The target is hydroxymyristoyl-ACP dehydratase from a Flavobacteriales bacterium, an enzyme of fatty acid synthesis. The sequence used may be one domain of it.

Target sequence: MDAACRSLFHVETFAPLTEGRGWQARAVMNEQHPILQGHFPDRPVMPGVAMVQLAGALLSRGLGRPVHLRSSRVIKFLSPLEPATGTVLDLTLRVTGEEGDSVTCDVSGSCGDRAVFSIKGGFGPLPA

The binder is a nanobody, numbered sequentially along its chain rather than by an antibody scheme.

Starting sequence: EVQLVESGGGLVQAGGSLRLSCVASGITIKNDVLAWYRQPPGNERDWVATITPEKTNYADSVKGRFTVSRDNAKNTLYLQMNSLEPEDTATYYCWDVYIDIWGQGTLVTVSS

The two are predicted to dock like this:
Amino acid sequence: MDAACRSLFHVETFAPLTEGRGWQARAVMNEQHPILQGHFPDRPVMPGVAMVQLAGALLSRGLGRPVHLRSSRVIKFLSPLEPATGTVLDLTLRVTGEEGDSVTCDVSGSCGDRAVFSIKGGFGPLPA
Amino acid sequence: EVQLVESGGGLVQAGGSLRLSCVASGITIKNDVLAWYRQPPGNERDWVATITPEKTNYADSVKGRFTVSRDNAKNTLYLQMNSLEPEDTATYYCWDVYIDIWGQGTLVTVSS
């Protein structure tokens, strides 16, 4: 894990869901980021790990404590996120359970109407 | 490169106060989720406090005594520690949600 995830995205909006426990957010790709400029100059693609780290960071923001993806029942990367086809990622994070310091959360990310990724998983503190 | 450097630790009598600083370089902390952790001698790192753009949150053991804040102009995170107890003795680390490395930390020793 590294700082690249936050520098790859600027979080434009962040708000609680209207129903249930969770948050919705809009994140805008930093198109000038070296990862996007250097390795795939003709057709840059956002790394899947960066979107997973963004989900963890947003959940940490909502919970008010640090959490990371610890386990997953399902992770799907449904389509690539590319500057050429859209720079805005809309996320929904829905808490579906809580045990101790950990939560279970359903995360979905889309670019416009196009589904980009989803996670169904457990998020918790870093192991000691 | 990204660095977080803690300072401000020292020896203090029980009931006293200290303010810790964490200066960030290579990353802008303005809109980040940042936390303080502490590692008591011979023990695991424990979460102390978190600051987000919207709120602050604290471990029960420090609530009411510790205050986390940030100064965006100085790219610096602070931990104000009041009413210190011997059980607060630990090396204190600041942490950004995405940083994998721990700095050297700053030692706080609270004597009775």

The site comprises a target helix running from about Gln53 to Leu63, the loop that follows it, and nearby residues from both ends of the chain. All structures here are computed, and every effect on binding is judged from those models rather than measured.

What does V97Q, in the binder's CDR3, do to the starting design? It is predicted to impair binding. Val97 rests against Ala57 of the target helix, whereas the glutamine variant cannot be placed on the target with confidence. A longer, polar side chain probably suits this small nonpolar contact poorly.

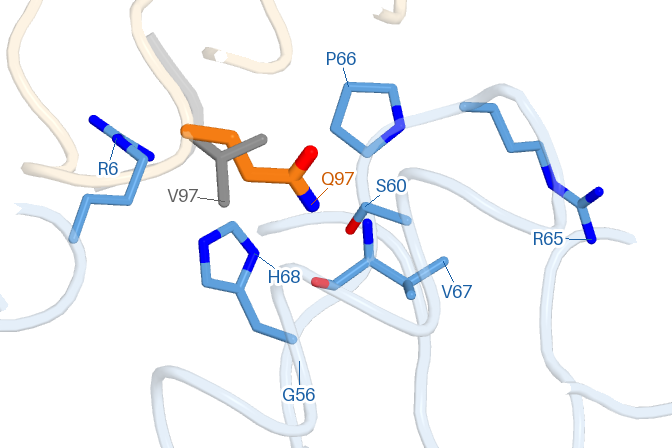
V97Q overlaid on the earlier pose near target Ser60, Arg65 and Pro66, with the old side chain gray, the new one orange and target residues blue. Throughout, dashed lines are the polar contacts of just the one model drawn; the text counts only contacts that most of the models share.

How does I99D, also in CDR3, compare with the starting design? Predicted affinity rises sharply. Ile99 has no consistent partner, but Asp99 lies against target Ser7 and hydrogen-bonds to it, as a carboxylate readily can. Binder Gly26 also gains a backbone-to-backbone hydrogen bond with target Arg6, Tyr37 reaches target Leu126 and Tyr98 reaches target Leu58, while Trp95 leaves target His68. The aspartate seems to help secure the target's N-terminal loop. This variant becomes the running best.

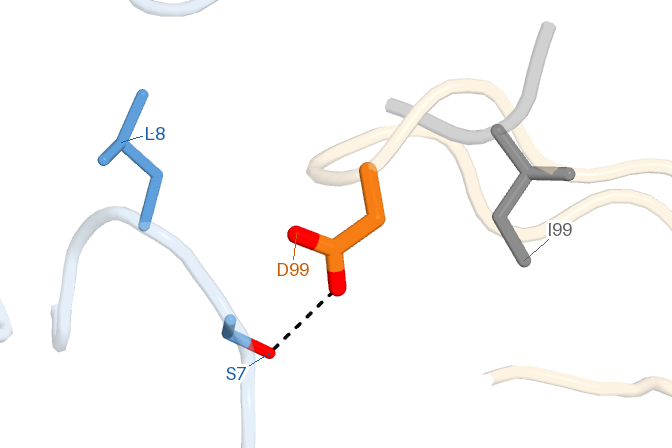
I99D beside target Ser7 and Leu8, with the old binder overlaid on the new pose.

What happens when T28V in CDR1 is paired with P53G in CDR2? The variant is a far poorer predicted binder. Thr28 only grazes target Cys5, while Pro53 sits against target Arg61, and without them no reliable complex emerges. Glycine removes the proline ring and may loosen CDR2, though neither mutation is tested alone.

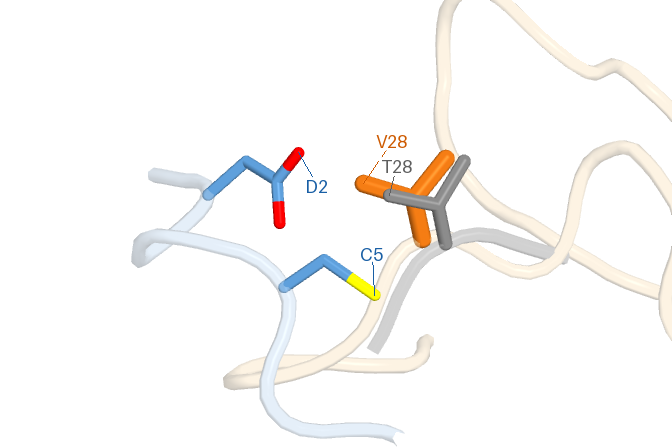
T28V near target Asp2 and Cys5, overlaid on the earlier pose.

How does the running best respond to N57D in CDR2? It is predicted to bind much more weakly. Asn57 hydrogen-bonds to the backbone of target Gly64, and with aspartate the binding mode becomes uncertain. The two side chains are similar in shape, so the likely problem is the added charge or the loss of the amide's hydrogen-bond donor.

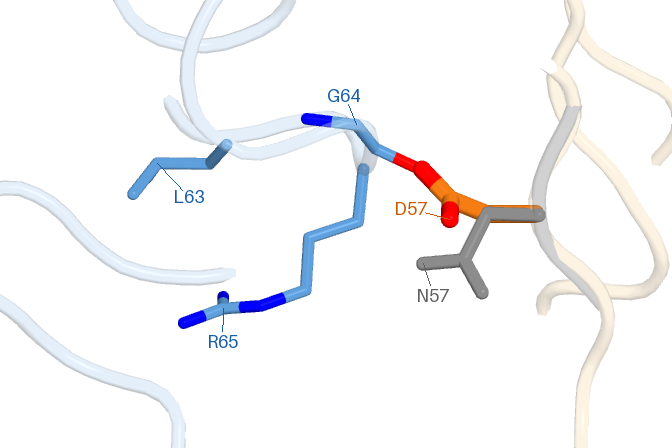
N57D overlaid on the earlier pose beside target Leu63, Gly64 and Arg65.

What is the effect of T28S in CDR1 with Y98F and D99I in CDR3? Together they are predicted to be very harmful. Binder Tyr98 touches target Val11, Ala57 and Leu58 and hydrogen-bonds to Arg61, but phenylalanine keeps only Ala57. Ile99 cannot replace the aspartate's bond to target Ser7, and Ser28 loses the faint contact with Cys5. The Gly26 backbone bond and Tyr37's contact with target Leu126 also go, while Trp95 returns to His68. Undoing I99D plausibly explains much of this, although the other mutations may contribute.

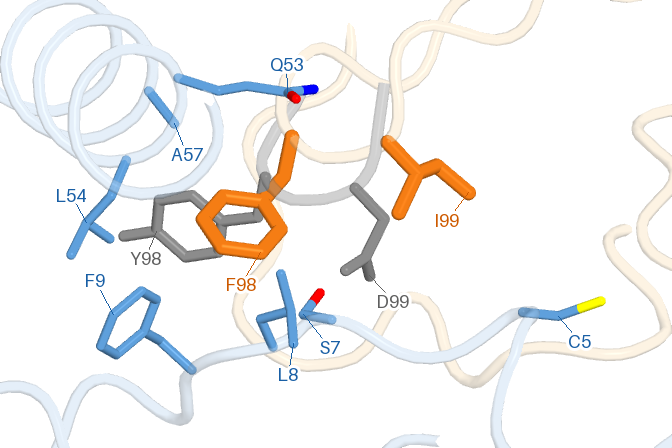
Y98F and D99I among target residues including Ser7, Phe9, Leu54 and Ala57.

What comes of combining T28N, E54Q and D100H, one in each CDR? Predicted affinity falls steeply, and the complex is no longer well defined. Binder Glu54 forms a salt bridge with target Arg61, which neutral glutamine cannot make. Thr28 and Asp100 merely brush target Cys5 and Gln53, so the lost charge pair is the leading suspect, without being isolated.

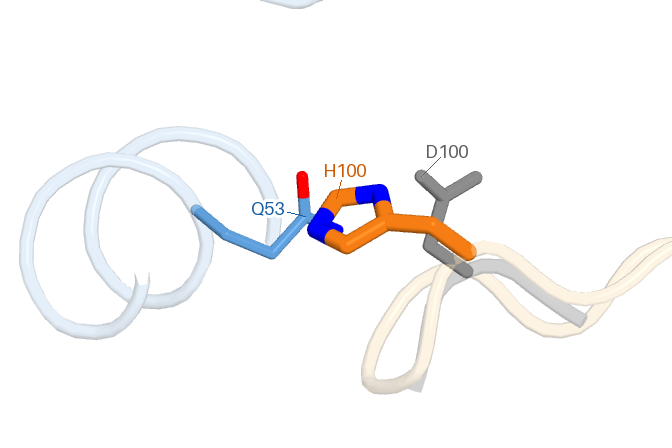
D100H beside target Gln53, overlaid on the earlier pose.

What does Y98D in CDR3 do on its own? It is predicted to impair binding severely, leaving no dependable pose. The tyrosine covers a nonpolar patch made of target Val11, Ala57 and Leu58. Aspartate is probably too short and too highly charged to take its place, even with target Arg61 nearby.

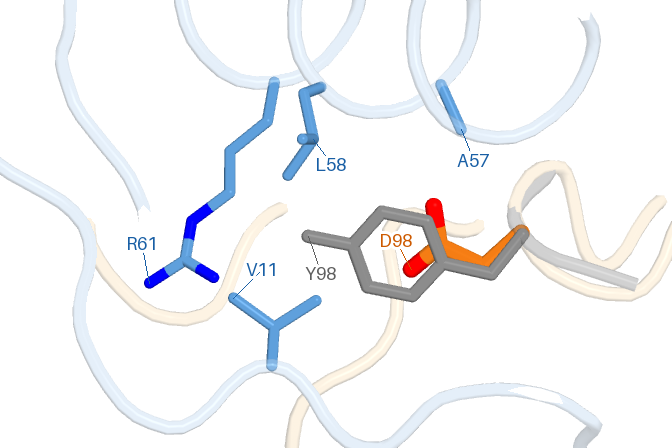
Y98D overlaid on the earlier pose with target Val11, Ala57, Leu58 and Arg61.

And what of the opposite charge, Y98R? This too is a much poorer predicted binder, with no settled position on the target. Arginine has ample length, but it would bring a positive charge to the nonpolar patch and close to target Arg61. The pair of results suggests that this spot disfavors either charge.

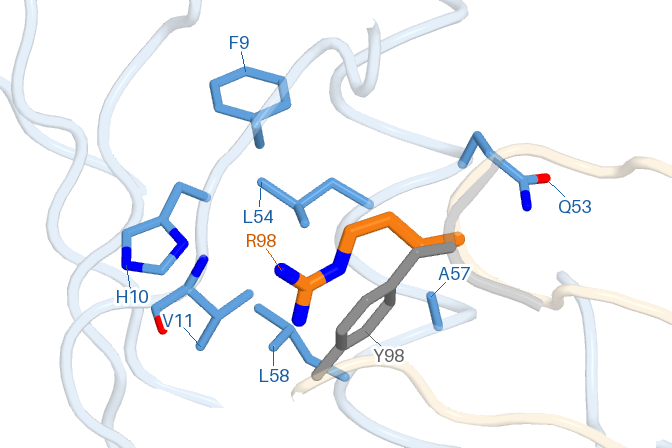
Y98R overlaid on the earlier pose among target residues including Phe9, Val11, Leu54 and Leu58.

How do P53F and K55L in CDR2 fare alongside V97L in CDR3? The variant is predicted to bind far more weakly. In the running best, Pro53 meets target Arg61, Lys55 hydrogen-bonds to the backbone of target Gly62, and Val97 touches target Ala57 while making a backbone hydrogen bond with Gln53. The variant has no convincing fit. Leucine lacks lysine's amino group, and added bulk at 53 or 97 may crowd the helix.

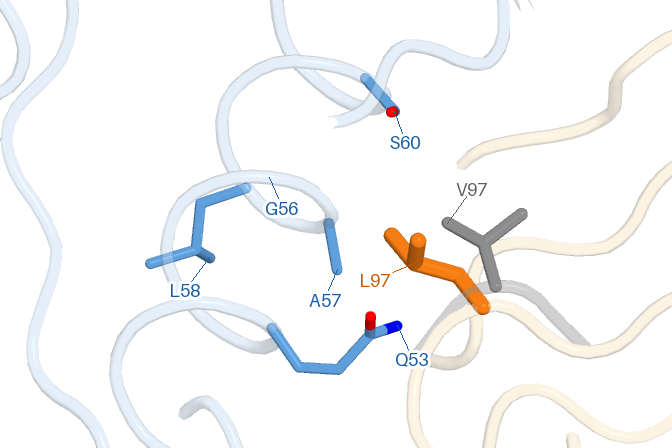
V97L overlaid on the earlier pose near target Gln53, Ala57 and Ser60.

What follows from I27T in CDR1 with V97I and D99S in CDR3? Predicted affinity drops a long way, and the binder's placement becomes unreliable. Ile27 lightly touches target Cys5, Arg6 and Ser7, Val97 meets Ala57, and Asp99 bonds to Ser7. Serine may be too short to preserve that bond, or isoleucine too large beside the helix, but the effects cannot be separated.

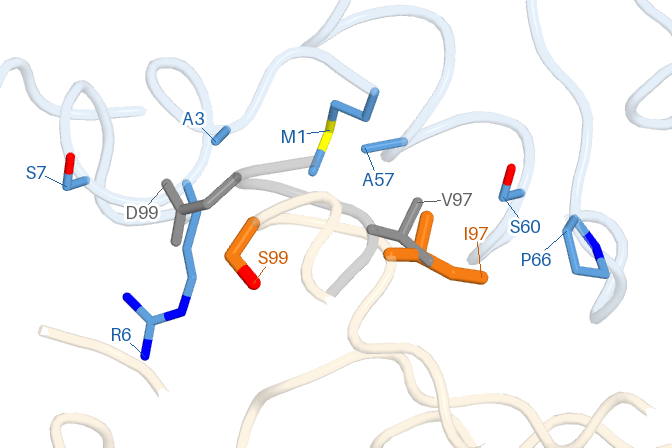
V97I and D99S with target residues including Arg6, Ser7, Ala57 and Pro66.

What about N57Q in CDR2 with Y98S and D99T in CDR3? The set is predicted to be very harmful and yields no trustworthy complex. It alters the binder's hydrogen-bond partners for target Gly64, Arg61 and Ser7 all at once. Glutamine keeps the amide but changes its reach, and serine is probably too small to cover the patch around target Val11.

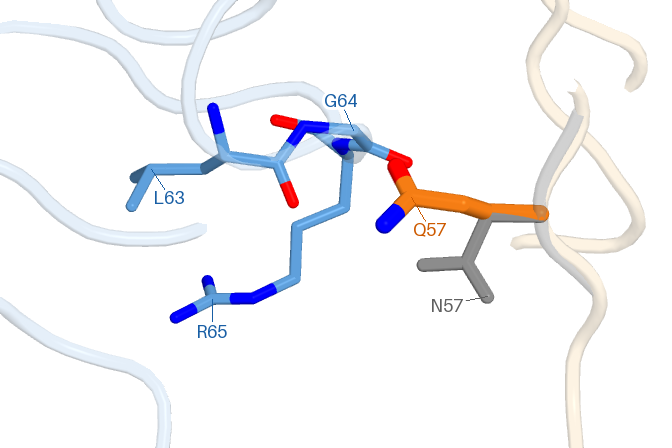
N57Q near target Leu63, Gly64 and Arg65, overlaid on the earlier pose.

How does V33T in CDR1 work out with N57G in CDR2? The result is a far poorer predicted binder whose orientation is uncertain. Val33 lies against target Arg61, and threonine makes that surface more polar. Glycine removes the side chain that bonds to target Gly64. Every variant replacing Asn57 has fared badly, though only N57D isolates the position.

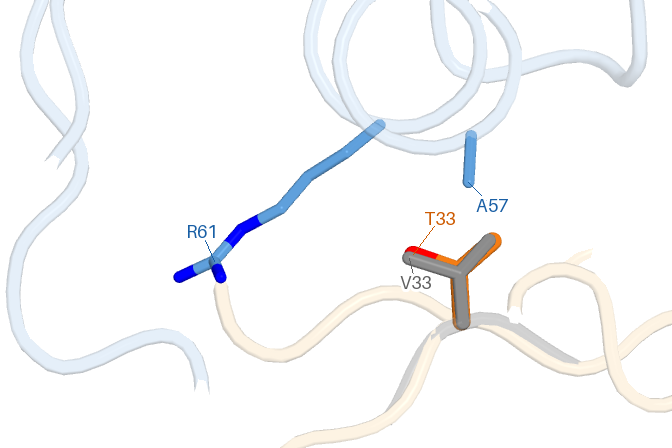
V33T overlaid on the earlier pose beside target Ala57 and Arg61.

What do G26Q in CDR1 and D100T in CDR3 bring? They are predicted to improve binding. Gln26 only skims target Ala4, Cys5 and Arg6, giving up glycine's backbone bond, and Thr100 loses the light touch on target Gln53. Elsewhere, binder Ala35 meets target Pro66, and Tyr37 and Thr50 hydrogen-bond to the backbones of target Leu126 and Gly64. Binder Glu44 and Trp102 part from target Ala128 and Leu126. The mutated residues' own contacts do not explain the gain, which may reflect a shift in how the binder sits. Both mutations enter the running best.

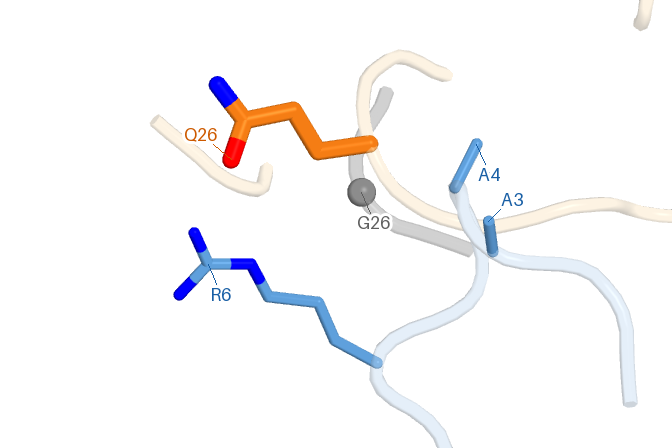
G26Q beside target Ala3, Ala4 and Arg6.

How does this running best take T28V in CDR1 with V97R and D99E in CDR3? Its predicted affinity falls heavily, and no clear binding mode remains. Val97 now touches target Ala57 and Pro66, an unpromising place for a long, charged arginine. Glutamate keeps Asp99's charge but may overshoot target Ser7. Thr28 has only its marginal contact with Cys5 to lose. No single mutation can be blamed.

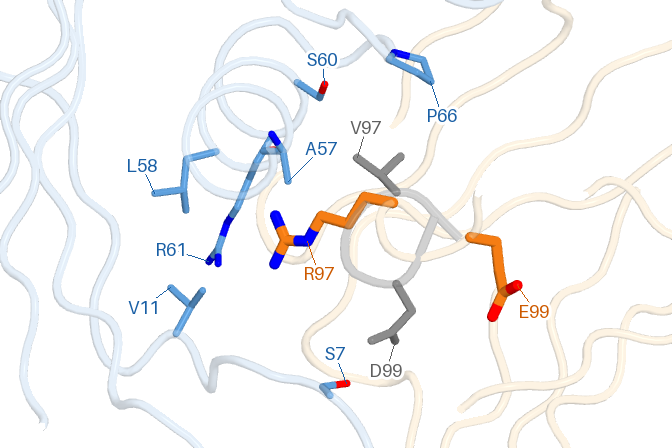
V97R and D99E overlaid on the earlier pose near target Ser7, Ala57, Arg61 and Pro66.

What happens with Q26L in CDR1 plus Y98M and T100Q in CDR3? The variant is predicted to bind more tightly. Leu26 restores the backbone bond with target Arg6, and Gln100 brushes target Gln53. Met98 keeps tyrosine's contacts with target Val11 and Ala57 but not its bond to Arg61, suggesting that nonpolar coverage can suffice here. Binder Thr50 gains target Pro66 and Trp102 regains Leu126, while Tyr37 loses its hydrogen bond. The credit belongs to the set, and all three mutations are carried forward.

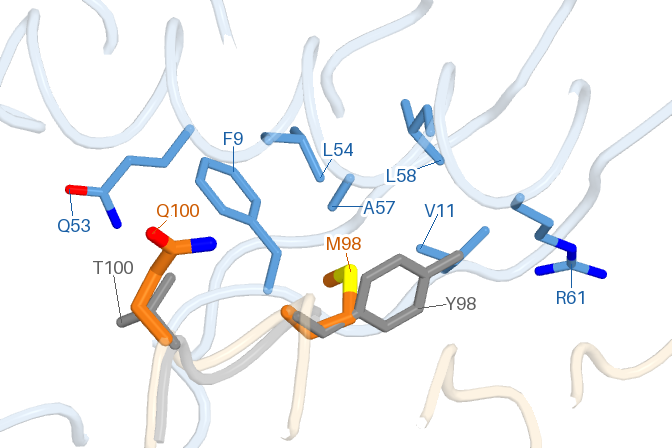
Y98M and T100Q with target residues including Val11, Gln53, Ala57 and Arg61.

What does T52I in CDR2 do to the running best? It is predicted to impair binding greatly. Thr52 sits against target Arg61, and the isoleucine variant finds no secure pose. Extra bulk or the missing hydroxyl may disturb the close fit of CDR2 around that arginine.

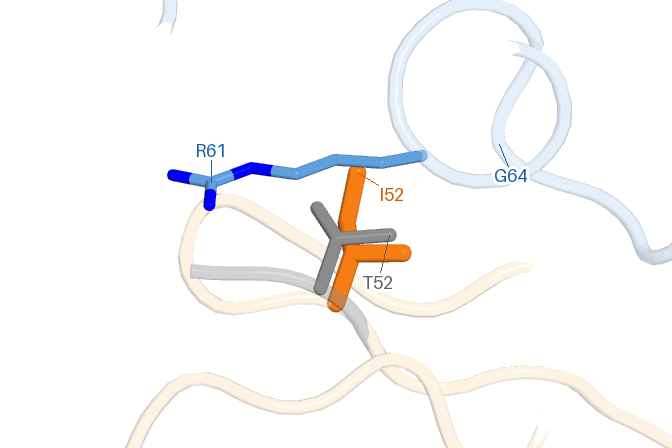
T52I beside target Arg61 and Gly64.

How does A35D in CDR1 fare with D99N in CDR3? The variant is predicted to bind much more weakly. Asp35 still touches target Pro66 and Asn99 still hydrogen-bonds to target Ser7. However, binder Tyr37 and Thr50 lose Pro66 and Arg45 loses target Ala128, while Lys55 and Gln100 settle against target Gly64 and Gln53. A charge beside the nonpolar proline may unsettle its neighbors, though losing the charge at 99 could also matter.

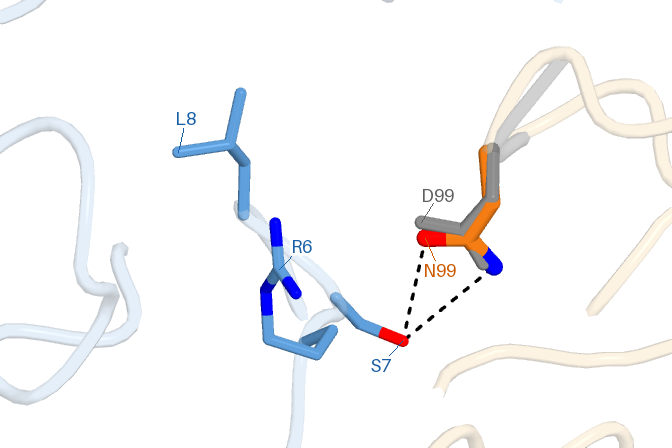
D99N near target Arg6, Ser7 and Leu8.

The best design overall differs from the start by G26L, Y98M, I99D and D100Q. It is a far better predicted binder, with a confidently modelled interface.

Final sequence: EVQLVESGGGLVQAGGSLRLSCVASLITIKNDVLAWYRQPPGNERDWVATITPEKTNYADSVKGRFTVSRDNAKNTLYLQMNSLEPEDTATYYCWDVMDQIWGQGTLVTVSS

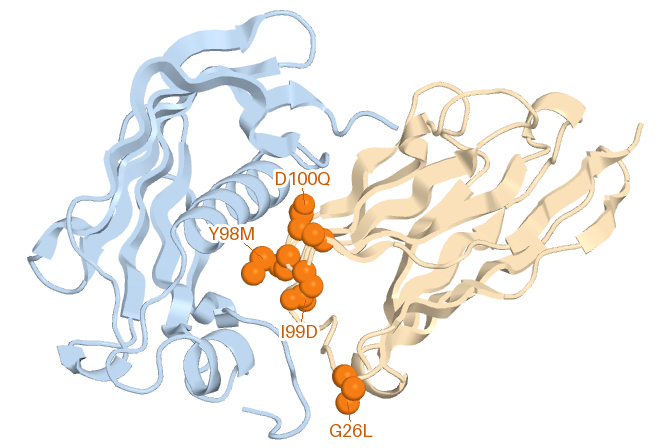
The final complex, with the target pale blue, the binder pale orange and side chains that differ from the start shown as orange spheres.

At the target's N-terminal loop, the predictions favor aspartate at binder position 99, hydrogen-bonded to Ser7. This is the only gain traced to a single mutation. Positions 26 and 100 appear more accommodating, since each changes in both of the other improved variants.

Against the helix, they favor compact valine at binder position 97 and a sizeable, uncharged side chain at 98, methionine or tyrosine, covering target Val11 and Ala57. Target Arg61 is best left with binder Val33, Thr52 and Pro53 around it and Glu54 as its charge partner, while Lys55 and Asn57 bond to the backbones of target Gly62 and Gly64. Binder Ala35, Tyr37, Thr50 and Trp95 supply uncharged surfaces around target Pro66, with Tyr37, Trp95 and Trp102 covering Leu126.

The clearest things to avoid are a charge at binder position 98, glutamine at 97, aspartate at 57 and isoleucine at 52 or 99. With less certainty, because the mutations come in groups, the predictions also discourage a charge at 35 and the loss of one at 54.